Side-chain replacements in a minibinder against a Streptomyces Mrr domain protein

The starting design is a 94-residue minibinder that sets its first and third helices against a restriction endonuclease type IV Mrr domain-containing protein from Streptomyces. All structures and binding effects here are computed predictions, and experiments might show otherwise.

Target, possibly one domain of the full protein: MTIRDARDAVTVAALYLRWLGYLHTRSATLRPPSGVRITARGIVAQVEPSLRRTAPRDVECLWLSAMTEADETALACAFFSLAGYTDEARTRADALGVPLFTMDLTGTPQPVNSAADELIATGA

Starting design: SKEDFRELARKIHKFASQVIAASSGDVSPEQAEEQLKSLREVIEAFRKAARSYPRLAKKIVARIKKMALSYTKDPKLKEEFKRAFDELQKELSS

Structure prediction before any mutation:
């Protein structure tokens, strides 16, 4: 496991987004315990590095924030959670089309819904 | 203009928040009227934003339509949303 604290989780997520082609990643202000916002060209993401399962409200807030912060290039969002998602959060993400990822024991993000699979397939 | 796009984002936030807030139960007539008013504002904001950002507007309207139809149980209100977004999508695709 390469993820030891919130900074490791944010770093892994930012590198993953760059690997998918979302360039110019910019780590937002760290705001524990509710997670960290990452912005890049074309995507707004959130990382929940704690042991708290991501709740449906968190998914909805990311989605609404992505709509509010969208510019002529920013069209996607993604959630990354170490502890995973409640069943309701997964349902809400599917309804909103929000890509969801977990980070496995190695720290590699893993897609958990069809929206995440689509994000990986299309990239930036 | 970028201001048109920011106004669209604000209208979407208002509409989406109302739809999501009402989704846990039956939608009252007052809530439905409020949602329909916000829908009309969103539609007009899309038309303005699409002048400058037509491809972005097309992608965003698809996402808002999916949210609205997924969260709305009342068949009459759902059909009203579907009709309005379908018409807007047709306008934006021309």
């Amino acid at each position: 496991m390469t993820i030891r604290d919130a900074r490791d989780a944010v770093t892994v997520a930012a590198l993953y987004l760059r690997w998918l082609g979302y360039l110019h990643t910019r780590s937002a202000t760290l705001r524990p315990p509710s997670g960290v916002r990452i912005t890049a060209r074309g995507i707004v993401a959130q990382v929940e590095p704690s042991l708290r399962r991501t709740a449906p409200r968190d998914v909805e807030c990311l989605w609404l924030s992505a709509m509010t912060e969208a510019d002529e290039t920013a069209l996607a969002c993604a959630f990354f959670s170490l502890a995973g998602y409640t069943d309701e959060a997964r349902t809400r993400a599917d309804a909103l089309g929000v890509p969801l990822f977990t980070m496995d024991l190695t720290g590699t993000p893993q897609p958990v819904n069809s929206a995440a699979d689509e994000l990986i397939a299309t990239g930036a | 203009s970028k201001e048109d796009f920011r106004e669209l984002a604000r209208k979407i936030h208002k509409f989406a928040s109302q739809v999501i807030a009402a989704s846990s139960g039956d939608v009252s007539p007052e809530q439905a009227e409020e949602q329909l008013k916000s829908l009309r504002e969103v539609i007009e904001a899309f038309r303005k934003a699409a002048r400058s950002y037509p491809r972005l507007a097309k992608k965003i309207v698809a996402r808002i339509k999916k949210m609205a139809l997924s969260y709305t149980k009342d068949p009459k209100l759902k059909e009203e949303f579907k009709r309005a977004f379908d018409e807007l999508q047709k306008e934006l695709s021309s």

From binder helix 1, F5, A9 and A16 rest on target A70, T68 and W63, respectively. Binder loop residue Y53 and helix 3 residue L56 meet target E72, while L56 and K59 lie against target L75. Further along helix 3, I64 and M67 cover target W63, M67 and Y71 reach target L96, and K66 and S70 touch target A95. Binder R63 and K66 hydrogen bond to the target backbone at L75 and D94, and Y71 bonds to target E60 while leaning on R92.

Each step is made on, and compared with, the best design so far, called the reference. Replacements are always in the binder.

Step 1. F5V and A9E, both in helix 1, weaken the modelled interaction. The original residues lie on target A70 and T68, and the variant has no reliable placement. Valine may fall short of the target loop, or glutamate may crowd a site that fits alanine, but the pair does not separate these possibilities.

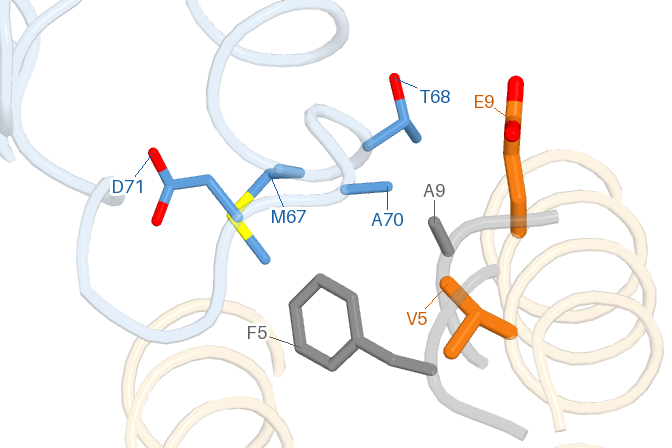
Binder F5V and A9E near target M67, T68, A70 and D71, with old side chains gray, new ones orange and target residues blue. Throughout, dashed lines are the polar contacts of just the one model drawn; the description keeps to bonds found in a majority of the models.

Step 2. With Y53W, predicted affinity decreases. The loop tyrosine rests against target E72, whereas the tryptophan's contacts are uncertain. The larger ring may fit poorly beside this acidic loop residue.

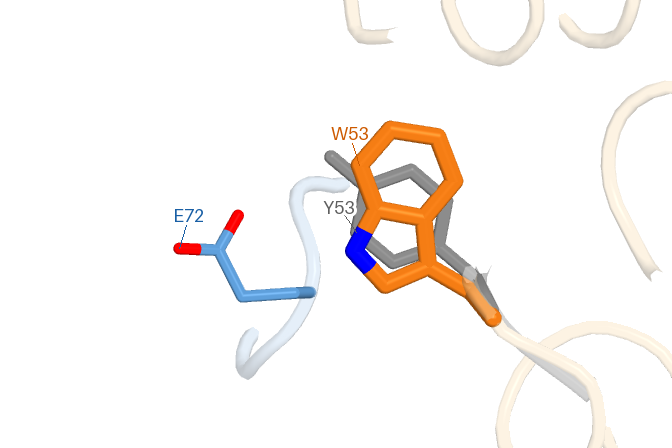
Binder Y53W beside target E72, with the variant laid onto the earlier pose.

Step 3. The helix 3 pair M67I and S70I ranks worse. In the reference, methionine spans target W63 and L96 and serine touches target A95, but the variant settles into no clear pose. Isoleucine branches close to the backbone, so it may lack methionine's reach at one site or be too bulky at the other.

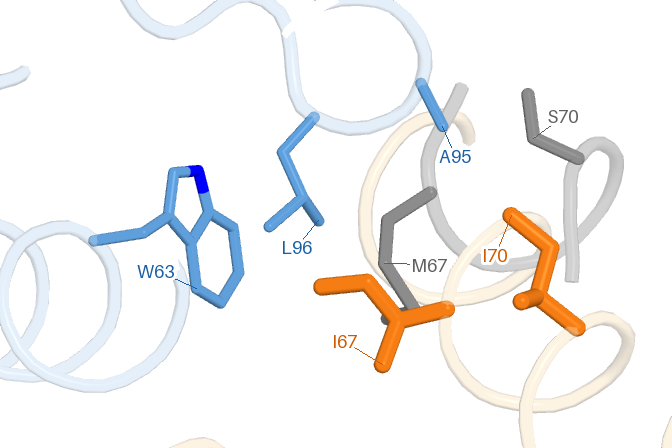
Binder M67I and S70I with target W63, A95 and L96.

Step 4. Predicted binding is weaker with R63K and M67L. The arginine bonds to the backbone of target L75 and the methionine covers target W63 and L96, while their successors cannot be placed with confidence. Both replacements keep the chemical class, which suggests that length or shape matters at one or both positions.

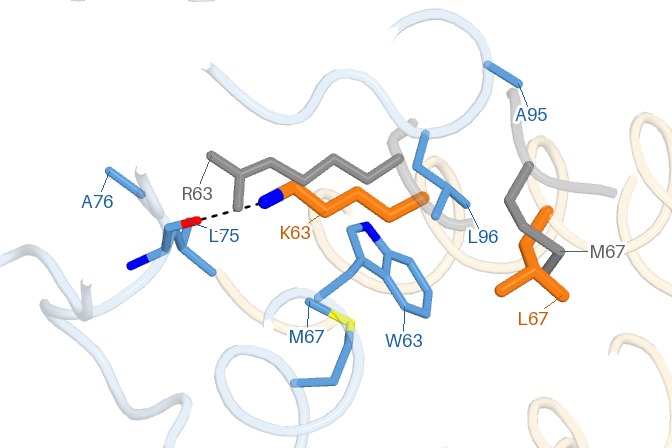
Binder R63K and M67L among target W63, M67, L75 and L96.

Step 5. The variant carrying I60L and S70E is predicted to bind more weakly. Binder I60, in helix 3, only grazes target M67, and S70 sits on target A95. No dependable pose emerges, though a longer, charged side chain at position 70 could be hard to fit so near the target helix.

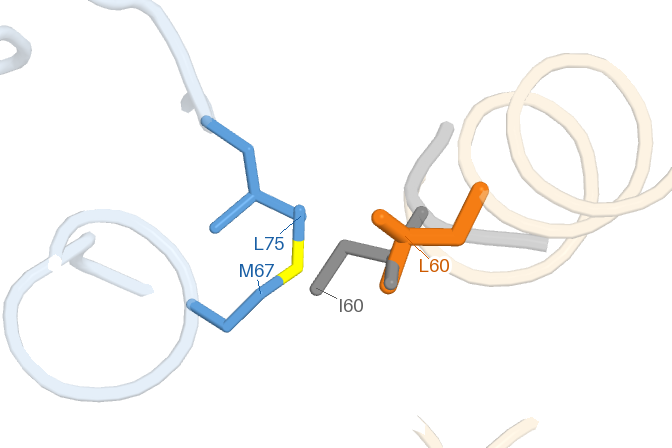
Binder I60L beside target M67 and L75.

Step 6. With F5L and R63M, predicted affinity increases. Leucine keeps the contact with target A70 and adds D71. Methionine gives up the arginine's hydrogen bond to the target L75 backbone and lies against target M67 instead. Nonpolar contact may repay the lost bond, although either replacement could account for the gain. Both carry forward into the new reference.

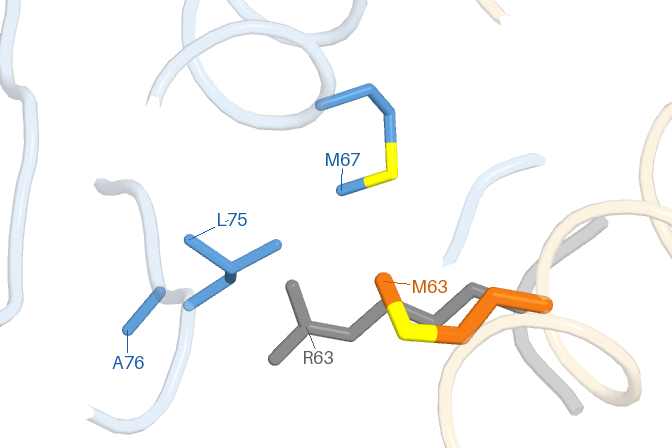
Binder R63M with target M67, L75 and A76.

Step 7. M67Y alone ranks far worse. Binder M67 fits against target W63 and L96, and with tyrosine there the complex is no longer well defined. This hydrophobic patch probably accepts a flexible chain more readily than a rigid ring with a polar tip, a reading compatible with steps 3 and 4.

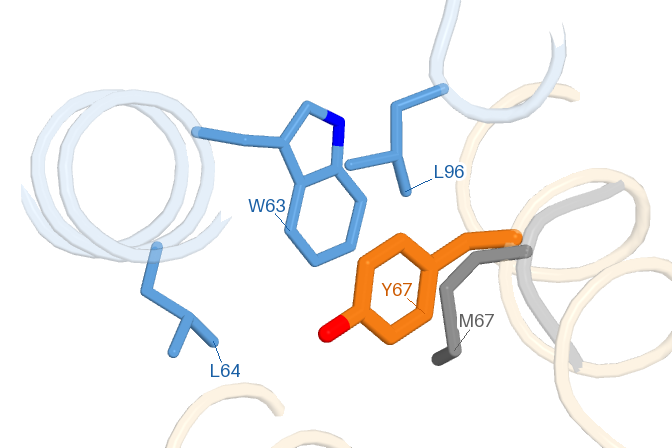
Binder M67Y near target W63, L64 and L96, with the variant superimposed on the earlier pose.

Step 8. The modelled interaction gets much weaker with A9E and Y71R. Alanine sits on target T68, while tyrosine bonds to target E60 and lies along E60, R92 and L96. The new contacts are unresolved. Glutamate may again crowd position 9, and arginine could be repelled by target R92.

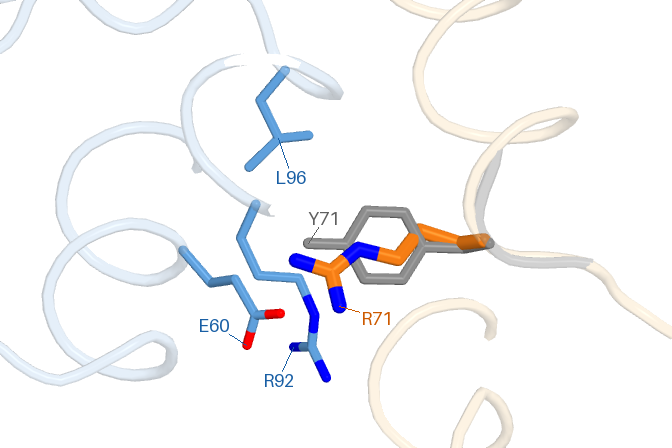
Binder Y71R near target E60, R92 and L96, with the variant laid onto the earlier pose.

Step 9. L5V and S17A together lower predicted affinity. Leucine reaches target A70 and D71, whereas serine only brushes target L64. The variant's position is uncertain, but as in step 1, valine may be too short for the target loop. Neither step tests it alone.

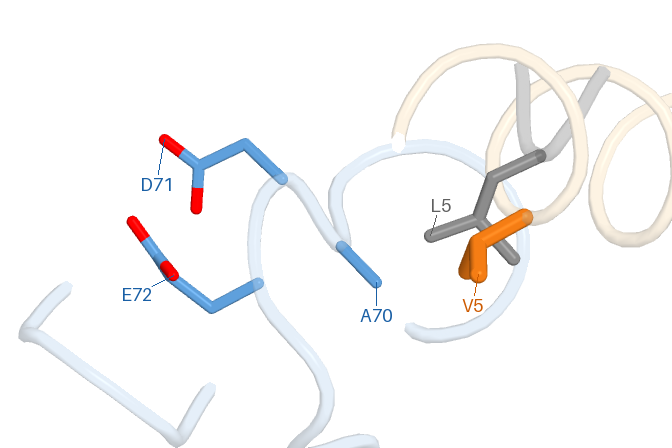
Binder L5V beside target A70, D71 and E72.

Step 10. Combining A9K with I20V gives weaker predicted binding. These helix 1 positions contact target T68 and E60 in the reference, and no trustworthy arrangement is found for the variant. Both charges at position 9 now accompany a loss, hinting at limited room, although each comes with another replacement.

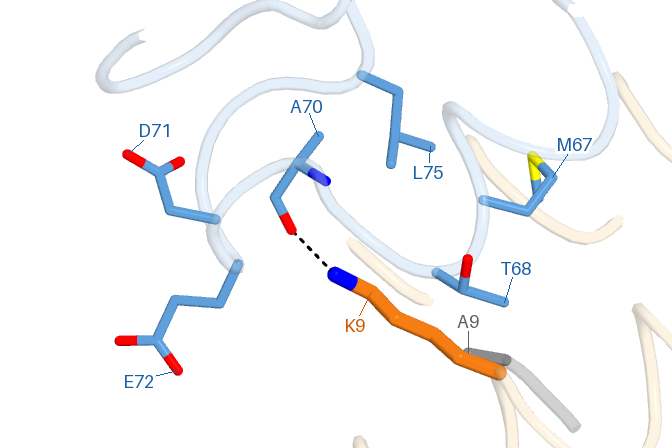
Binder A9K with target M67, T68, A70 and nearby loop residues.

Step 11. With I20F, the design is predicted to bind much more tightly. Isoleucine contacts only target E60, while phenylalanine also reaches W63 and L96. The ring plausibly extends coverage of the hydrophobic patch already touched by binder M67. Elsewhere, binder I64 gains target M67, K66 gains target L96, and L5 loses target D71. This variant becomes the reference.

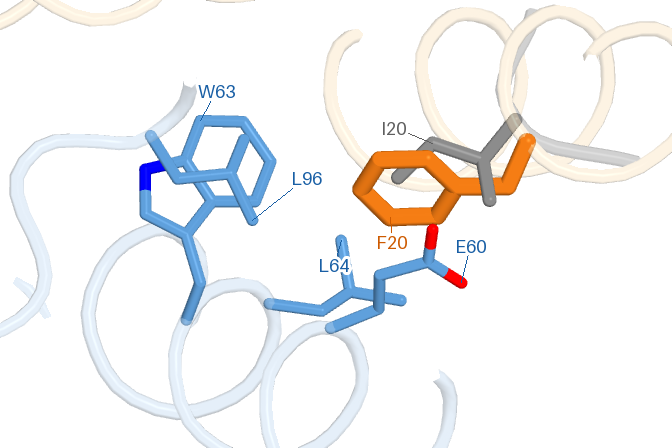
Binder I20F among target E60, W63, L64 and L96.

Step 12. F20M with I60R ranks better. Methionine keeps target E60 and W63 but lets go of L96. Where I60 touches target L75, arginine lies along target M67 and hydrogen bonds to the backbone of A66, M67 and E69. A target helix ends here, and its free carbonyl oxygens likely suit arginine's positively charged donor group. Binder I12 gains target M67, while I64 draws away from target W63 and M67. Both replacements are kept.

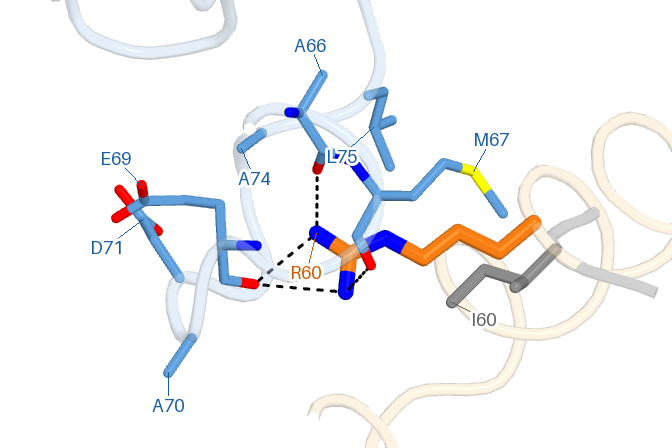
Binder I60R with target A66, M67, E69 and L75.

Step 13. Restoring phenylalanine through F's earlier site, M20F, decreases predicted affinity. The ring regains target L96 and binder I64 returns to target W63 and M67, while binder I12 loses target M67. With R60 present, methionine is therefore preferred despite touching less. The contacts do not clearly explain why.

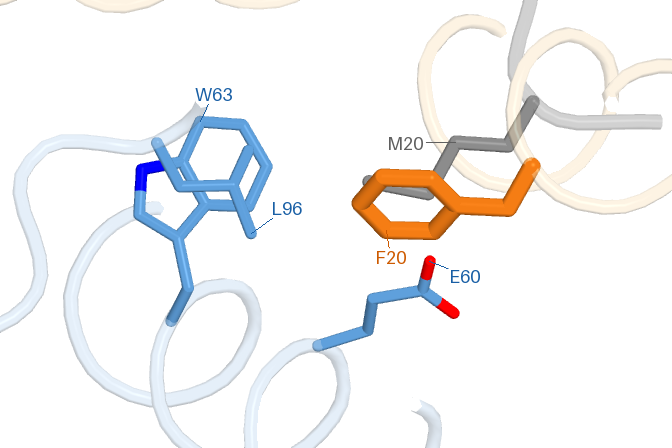
Binder M20F against target E60, W63 and L96.

Step 14. H13K and Y71S leave predicted binding about the same, and the reference stands. Histidine rests on target L64, whereas lysine only skims L64 and T68. Serine keeps a hydrogen bond to target R92 but loses the tyrosine's bond to E60 and its ring contacts. Binder I12 gains target T68, and S70 loses its bond to the target A95 backbone. The tyrosine ring appears dispensable here, unless the two replacements offset each other.

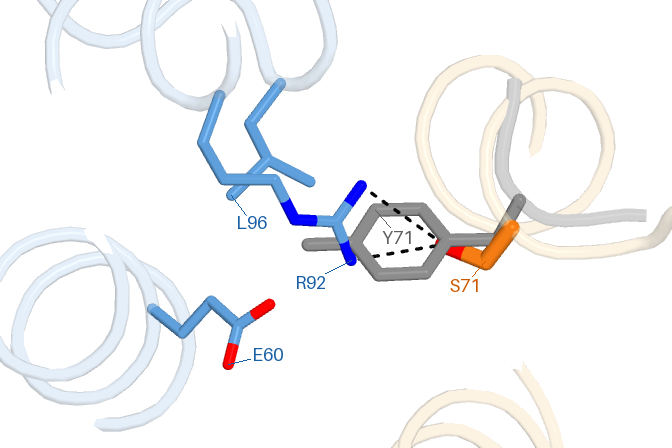
Binder Y71S with target E60, R92 and L96.

Step 15. Predicted affinity decreases sharply with I64W and K66R. Binder I64 lies just at the edge of target W63 and M67, and K66 runs along target A95, L96 and G97. The variant cannot be docked reliably. Tryptophan may be too large for the space at position 64, though the broader arginine head could also contribute.

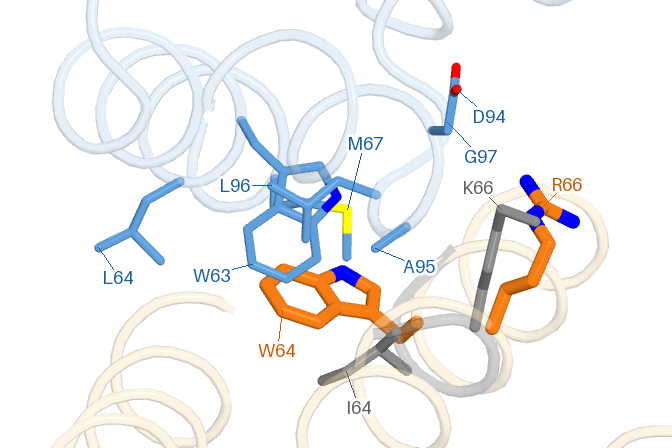
Binder I64W and K66R near target W63, M67, A95 and L96, with the variant overlaid on the earlier pose.

Step 16. R60P makes the modelled interaction weaker. The hydrogen bonds to the target backbone at A66, M67 and E69 disappear, and proline touches target T73 and A74 instead. Binder L5, Y53 and L56 all leave target E72, which forms a salt bridge with binder R55. The lost bonds are a likely cause, and proline may also distort helix 3.

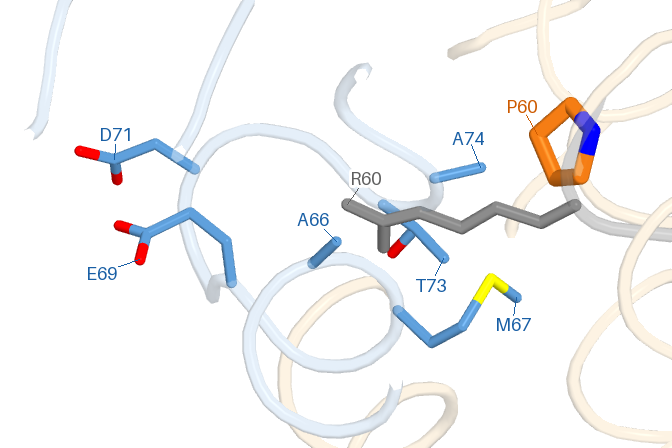
Binder R60P with target A66, M67, E69, T73 and A74.

Step 17. L5F, a return to the starting residue, ranks worse. Leucine contacts target E72, and phenylalanine adds A70 and D71. Binder H13, M20 and I64 also gain contacts, while K66 loses target G97. The broader footprint offers no obvious reason for the decline, but this single replacement shows that leucine is preferred in this design.

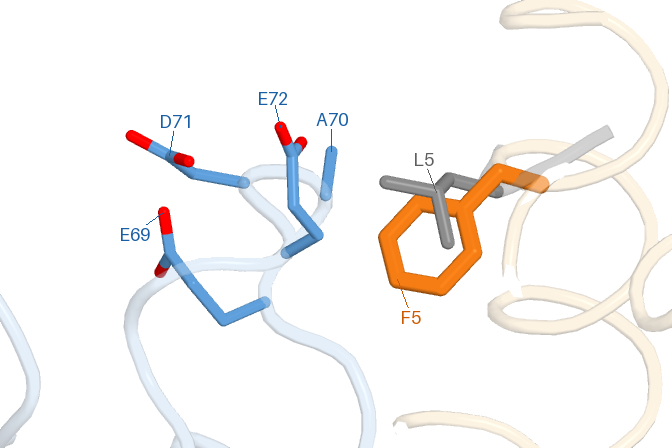
Binder L5F beside target E69, A70, D71 and E72.

Step 18. When L5F is paired with M67S, predicted binding is far weaker. The binder adopts a different pose: position 5 leaves target E72 and scarcely reaches A121, and position 67 abandons target W63 and L96 to touch W19 and bond to its backbone. Since L5F alone preserves the site, losing the methionine probably drives the move.

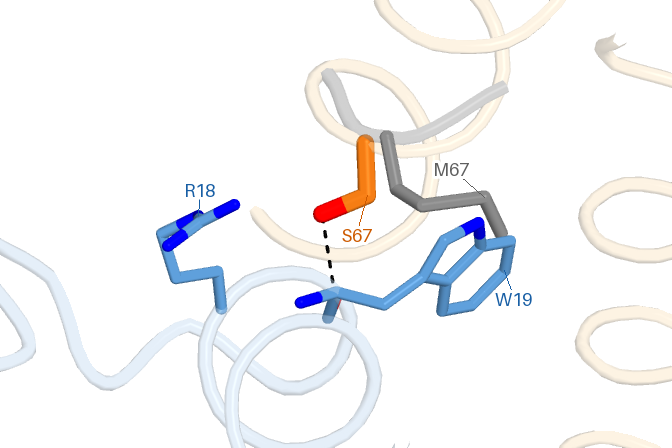
Binder M67S near target R18 and W19, with the old binder laid onto the new pose.

Step 19. The design with H13F and R60M is predicted to bind more weakly. Phenylalanine keeps target L64 and adds T68. Methionine touches target M67, A70 and L75 but cannot supply the arginine's hydrogen bonds, and binder L5 and L56 lose target E72. Together with step 16, this suggests that nonpolar contact does not substitute for those bonds, although H13F may share responsibility.

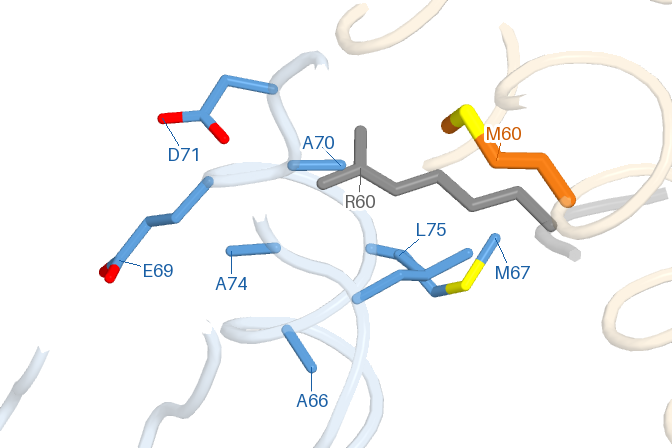
Binder R60M among target A66, M67, E69, A70 and L75.

The best design overall is the reference from step 12. It ranks far better than the start, has a confidently predicted interface, and carries F5L, I20M, I60R and R63M.

Final design: SKEDLRELARKIHKFASQVMAASSGDVSPEQAEEQLKSLREVIEAFRKAARSYPRLAKKRVAMIKKMALSYTKDPKLKEEFKRAFDELQKELSS

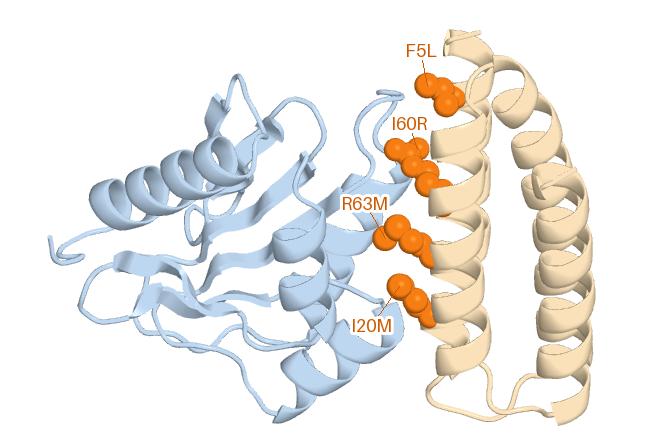
The whole final complex, with the target pale blue, the binder pale orange and side chains that differ from the start as orange spheres.

The predictions favor a binder that covers the target's hydrophobic patch around W63 and L96 with flexible nonpolar side chains. Methionine suits binder position 67, where every variant that replaces it ranks worse. At position 20, phenylalanine is far better than isoleucine, and methionine is better than phenylalanine once R60 is present. Arginine is preferred at position 60, where it bonds to the target backbone at A66, M67 and E69, with binder M63 and I12 lying against target M67. Beside target E72, the predictions favor leucine at binder position 5 and tyrosine at 53, and binder K2 adds a salt bridge whose contribution is untested.

Binder positions 13 and 71 tolerate at least the pairing of lysine and serine. The clearest things to avoid are tyrosine at 67, proline at 60, tryptophan at 53 and phenylalanine at 5. On the weaker evidence of paired replacements, the predictions also favor keeping binder A9 and S70 small and avoiding extra bulk at 64 and 66.